Q: A phenylalanine sits in a target loop, just two positions from another on a strand. What protein is this site on?

A: The bleomycin resistance protein from Flavobacteriales, here paired with an 89-residue minibinder. All structures and binding verdicts are computed, and none has been checked by experiment.

Q: The target sequence is: METSFHMSLPCVSVSSTQDFYVNKLGAKLGRHTQTWLDINLFGHQLTFIKAAKFEFSKPSYVFESKVLPTFHFGVIVDSIVWKKIYANLQDSGMKLVTESTFLEGKIGQHKSFFVEDPNGYMLEFKSFKKPTETFKH

The binder starts as: SQEEMVEYFLAWFRFMREAVLRQLAREMAEGGLPPPPGSPAFYAALQAALEERDEDSDDPLANLAVALQVVERELRELEEMRRRLRRAR

What happens with F13L, F15W, D58H and V71M?

A: Predicted binding is much weaker. In the starting binder, Phe13 on helix 1 covers target Met7 and Leu9, Phe15 lies against target Phe56 and Phe71, and Val71 on helix 3 meets target Pro10. Loop residue Asp58 only grazes the target. The candidate has no reliable pose, so blame cannot be assigned.

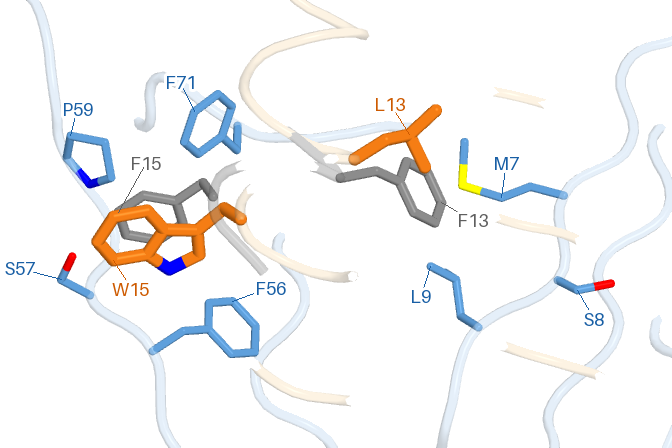
F15W and F13L near target Met7, Leu9, Phe56 and Phe71, with old side chains gray, new ones orange and target residues blue. In every panel, a dashed line is a polar contact in that particular model; a bond that most other predictions lack is treated as absent in the text.

Q: What about N63G with E74Q?

A: The pair is predicted to strengthen binding, and becomes the current lead. On helix 3, Gly63 keeps the backbone hydrogen bond to target Ala52, which needs no side chain. Gln74 keeps its bond to the backbone of target Ser8 while shedding a charge, which may suit the greasy target Met7 alongside.

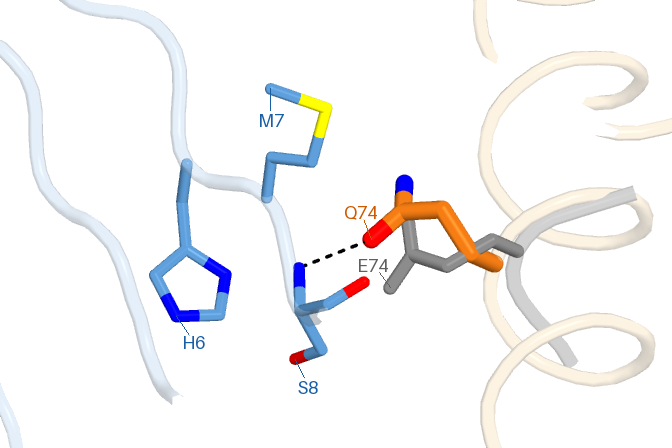
E74Q beside target His6, Met7 and Ser8.

Q: And V20Y, L64D, V71M and Q74M on that lead?

A: Predicted binding is sharply reduced, and no pose is dependable. Methionine cannot replace the side-chain hydrogen bond of binder Gln74, aspartate brings charge where Leu64 touched target Ala52, and tyrosine may crowd target Phe54.

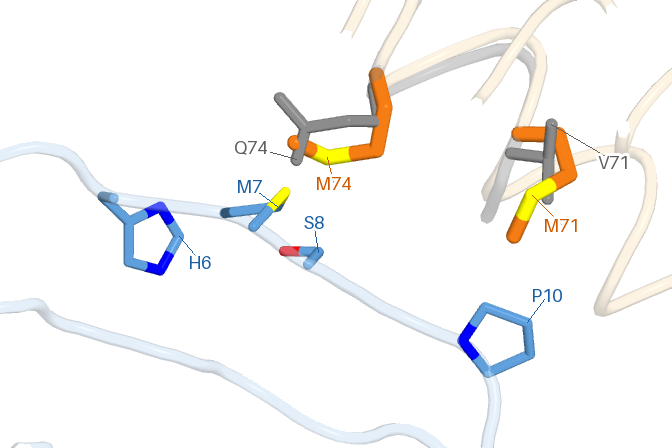
Q74M and V71M, overlaid on the earlier pose, near target Met7, Ser8 and Pro10.

Q: How do F9L, A19L, Q23M and A67I fare?

A: They are predicted to be strongly deleterious, leaving the pose uncertain. Binder Phe9 loses the ring that touched target Phe5, Met7 and Phe73. Larger side chains may not fit where Ala19 meets target Phe56 and Ala67 meets target Pro10 and Phe54.

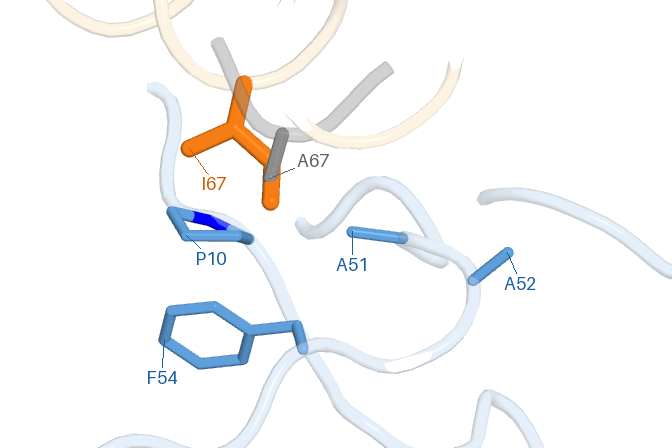
A67I near target Pro10, Ala52 and Phe54.

Q: Take F13I, V71S, Q74L and L78N.

A: Predicted binding is far weaker, without a trustworthy pose. Serine and asparagine put polar groups where the binder offered hydrocarbon to target Pro10 and Phe5. Its ring at 13 and hydrogen-bonding side chain at 74 also go, so several causes are plausible.

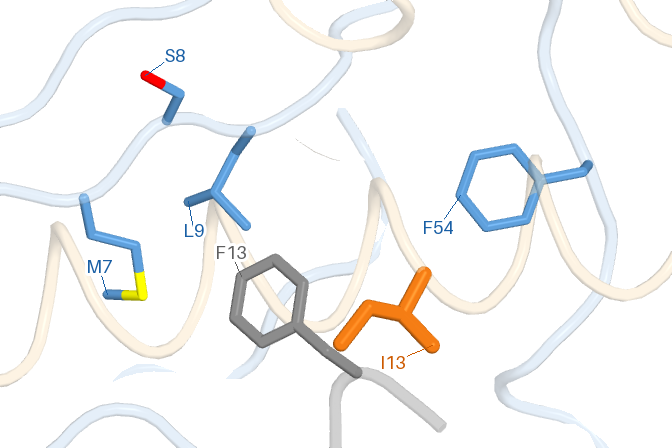
F13I, overlaid on the earlier pose, near target Met7 and Leu9.

Q: What do V20T and L64V do?

A: They are predicted to diminish binding. Threonine resembles valine in shape but is more polar, and binder position 20 loses its steady contact with target Phe54, as does Met16. The shorter Val64 hardly reaches target Ala52.

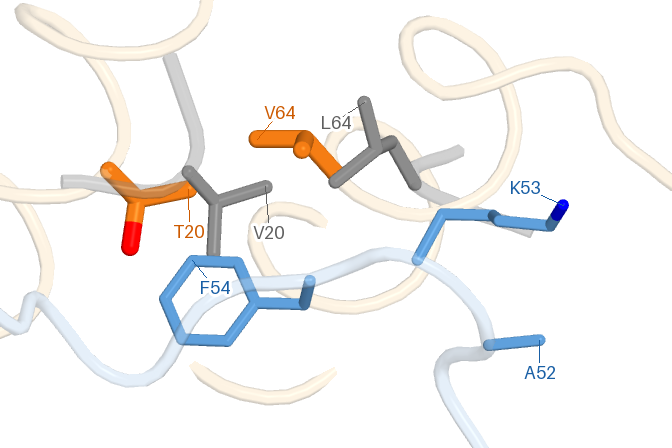
L64V and V20T near target Ala52, Lys53 and Phe54.

Q: And Q2L with L78I?

A: Predicted binding is reduced. Binder Gln2 only brushed target Thr3, and leucine makes no lasting contact. On helix 3, Leu78 rested against target Phe5 but isoleucine does not, perhaps because it branches closer to the backbone.

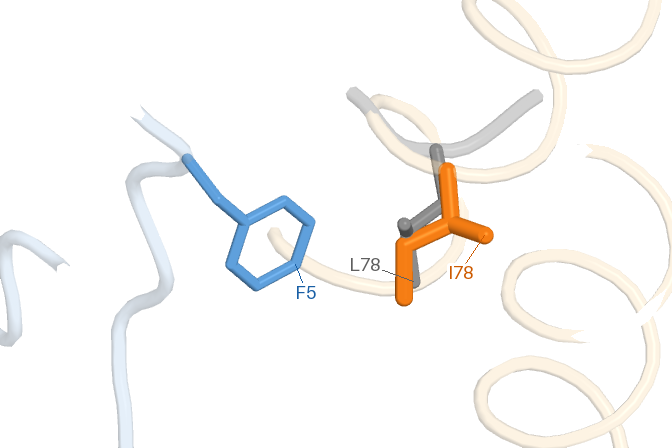
L78I near target Phe5.

Q: What follows from F9H, F13K, F15M and A67S?

A: They are predicted to weaken binding greatly, and no convincing pose emerges. Three phenylalanines leave binder helix 1 together. Histidine and charged lysine probably make poor partners for the nonpolar patch around target Met7.

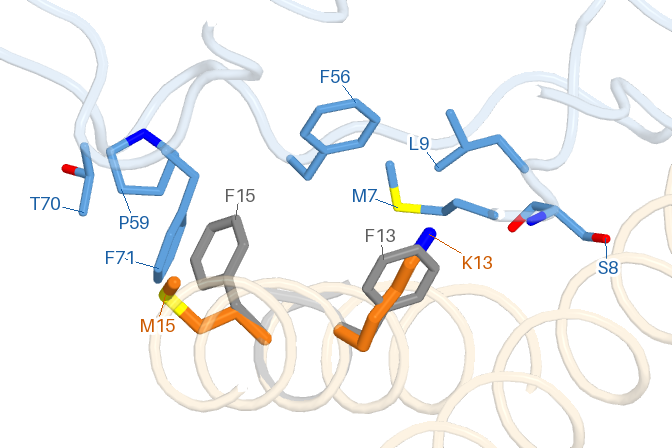
F15M and F13K, overlaid on the earlier pose, near target Met7, Leu9, Phe56 and Phe71.

Q: How about Y8F, F15N, Q74T and M81L?

A: Predicted binding is much reduced. Binder Phe8 lacks the hydroxyl that bonded to the backbone of target His72, and Asn15 keeps target Phe71 but loses Phe56 and Pro59. Thr74 still bonds to target Ser8 but leaves Met7, while Leu81 loses target Phe5. No single loss can be blamed.

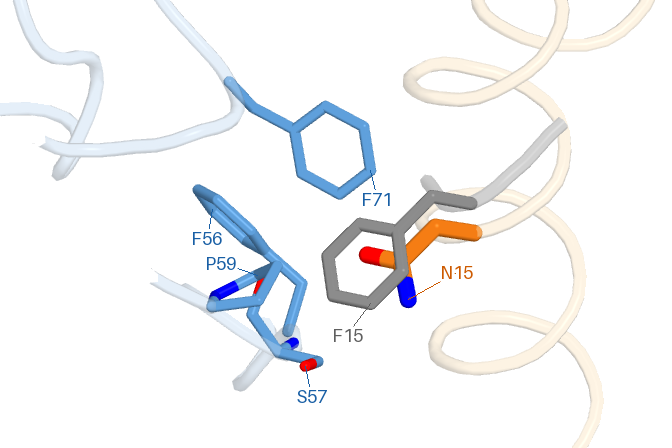
F15N near target Phe56, Pro59 and Phe71.

Q: And A11L with F13H?

A: This candidate's predicted binding is weaker. Binder Leu11 touches target Phe71 just as alanine did. His13 retains target Met7 but loses Leu9, suggesting that a smaller, more polar ring covers this strand less well.

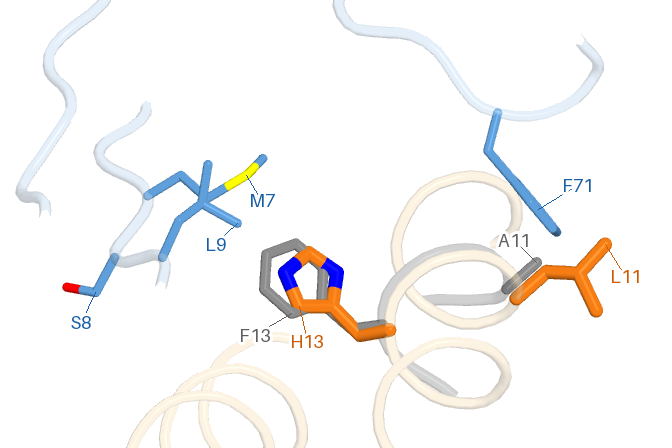
F13H and A11L near target Met7, Leu9 and Phe71.

Q: What comes of W12F and V71I?

A: They are predicted to boost binding, and both enter the current lead. Binder Phe12 meets target Phe71, Phe73 and Tyr121 as tryptophan did, Ile71 stays on target Pro10, and Met16 gains target Tyr121. A snugger nonpolar fit is plausible, though neither substitution is isolated.

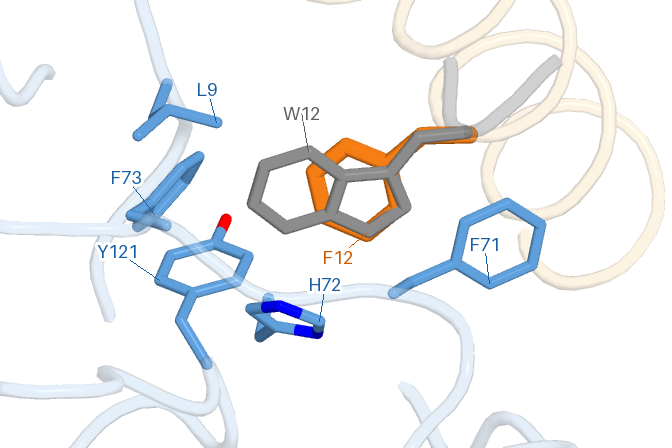
W12F among target Phe71, Phe73 and Tyr121.

Q: Then A67V with Q74T?

A: The predicted effect is severely deleterious, with no credible pose. Valine may be too bulky where binder Ala67 nestles against target Pro10 and Phe54. Threonine shortens the reach toward target Met7, and both residues favor helices less than those they replace.

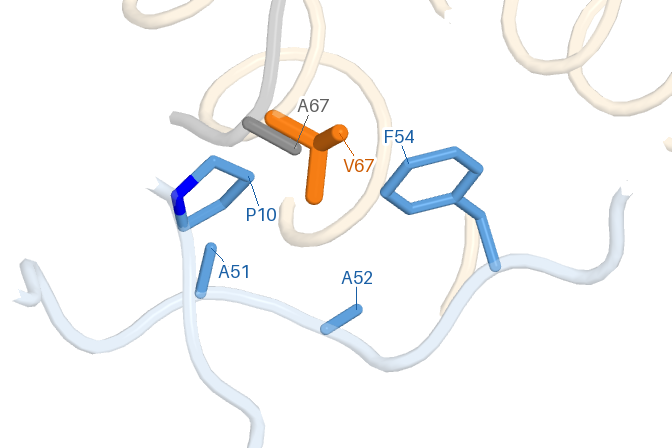
A67V near target Pro10 and Phe54.

Q: What about F15N and E55P?

A: Predicted binding is essentially unchanged, so the current lead stays. Binder Asn15 trades packing against target Phe56 and Pro59 for a hydrogen bond to the backbone of target Ser57, which may compensate. Binder loop position 55 has no stable contact either way.

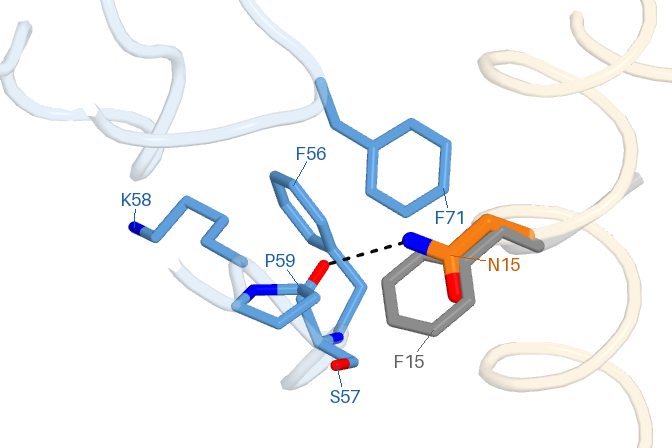
F15N beside target Phe56, Ser57 and Phe71.

Q: And F12L, F13N, V70A and I71M?

A: Predicted binding is far weaker, and the binder shifts. Its Leu12 loses target Phe73 and Tyr121, while Asn13 scarcely touches target Met7. Val70 spanned target Ser8, Leu9, Pro10 and Ile49, but alanine only grazes Ser8. Shrinking these side chains probably leaves the hydrophobic center underfilled.

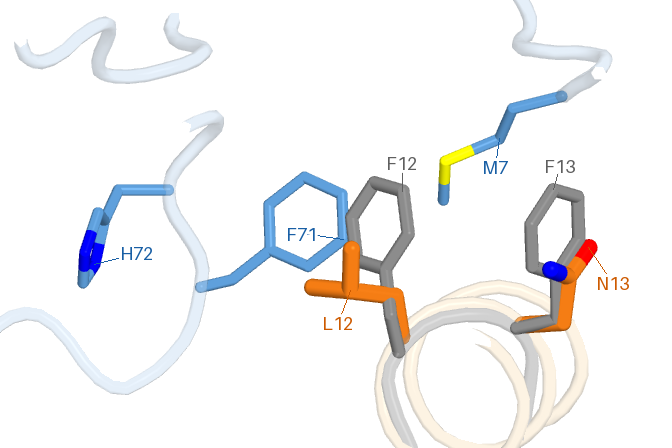
F12L and F13N near target Met7 and Phe71, with the old binder overlaid on the new pose.

Q: How do Q2E, Y8F, F13Y and F15N turn out?

A: Predicted binding is improved, and all four join the current lead. Binder Tyr13 keeps target Met7 and Leu9 and adds a hydrogen bond to the backbone of target Ser8, while Asn15 bonds to that of target Ser57. Phe8 gives up its hydrogen bond but contacts target Met1 and His72, and Glu2 has no steady partner. The new bonds may outweigh the losses, but the credit is shared.

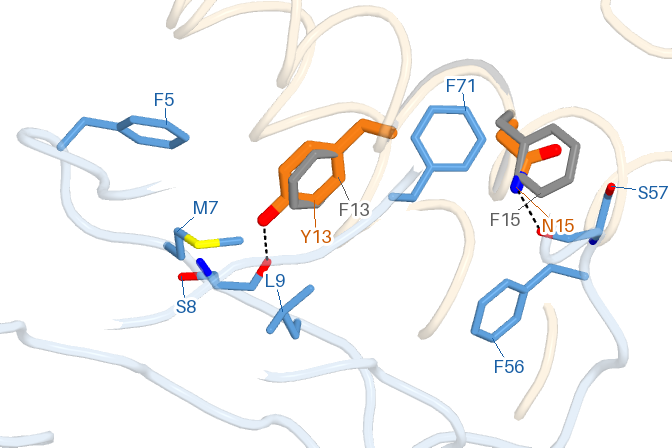
F15N and F13Y near target Met7, Ser8, Leu9 and Ser57.

Q: What about F12P with V66E?

A: They are predicted to diminish binding drastically. Binder Phe12 touched target Met7, Leu9, Phe71, His72 and Phe73; proline keeps only Phe71 and may distort helix 1. Glu66 still meets target Ala51, though it adds a charge there.

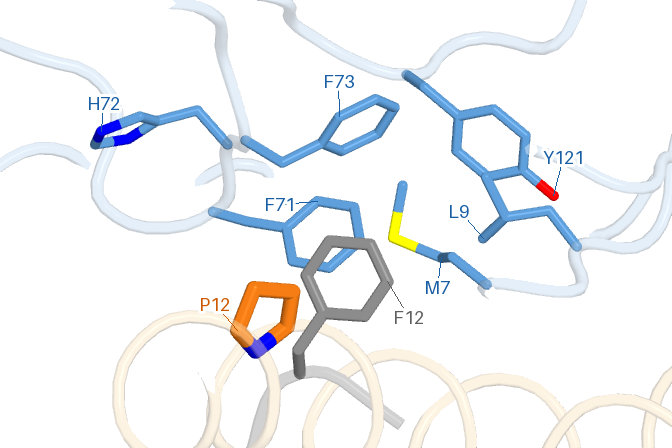
F12P near target Met7, Leu9, Phe71 and Phe73.

Q: Which design comes out best?

A: The one carrying Q2E, Y8F, W12F, F13Y, F15N, N63G, V71I and E74Q. Its predicted binding is far stronger than at the start, with a confidently modelled interface.

Its sequence is: SEEEMVEFFLAFYRNMREAVLRQLAREMAEGGLPPPPGSPAFYAALQAALEERDEDSDDPLAGLAVALQVIERQLRELEEMRRRLRRAR

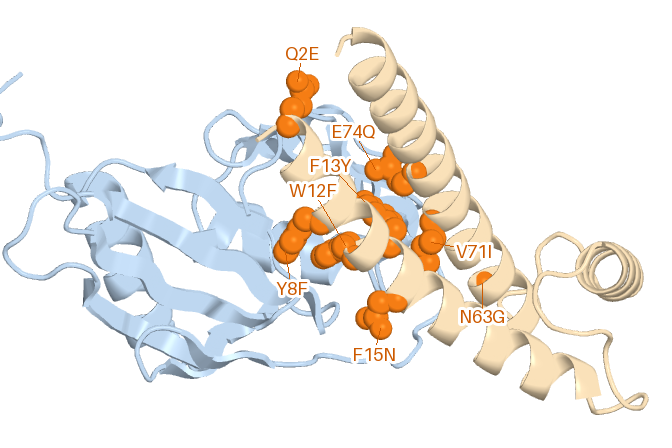
The final complex, with the target pale blue, the binder pale orange and side chains that differ from the start as orange spheres.

Q: What does this target want from a binder?

A: The predictions favor aromatic residues at binder positions 9, 12 and 13, covering target Met7, Leu9, Phe71 and Phe73. They favor nonpolar Val20 against target Phe54, Leu64 against Ala52, Val70 and Ile71 against Pro10, and Leu78 against Phe5, with a small alanine at 67. Polar groups suit places where they reach the target's backbone: binder Tyr13 and Gln74 at Ser8, and Asn15 at Ser57.

Candidates that strip the central rings, enlarge position 67 or replace Gln74 fare poorly in the predictions, so those changes are best avoided. Because the substitutions come in groups, each individual preference remains an inference.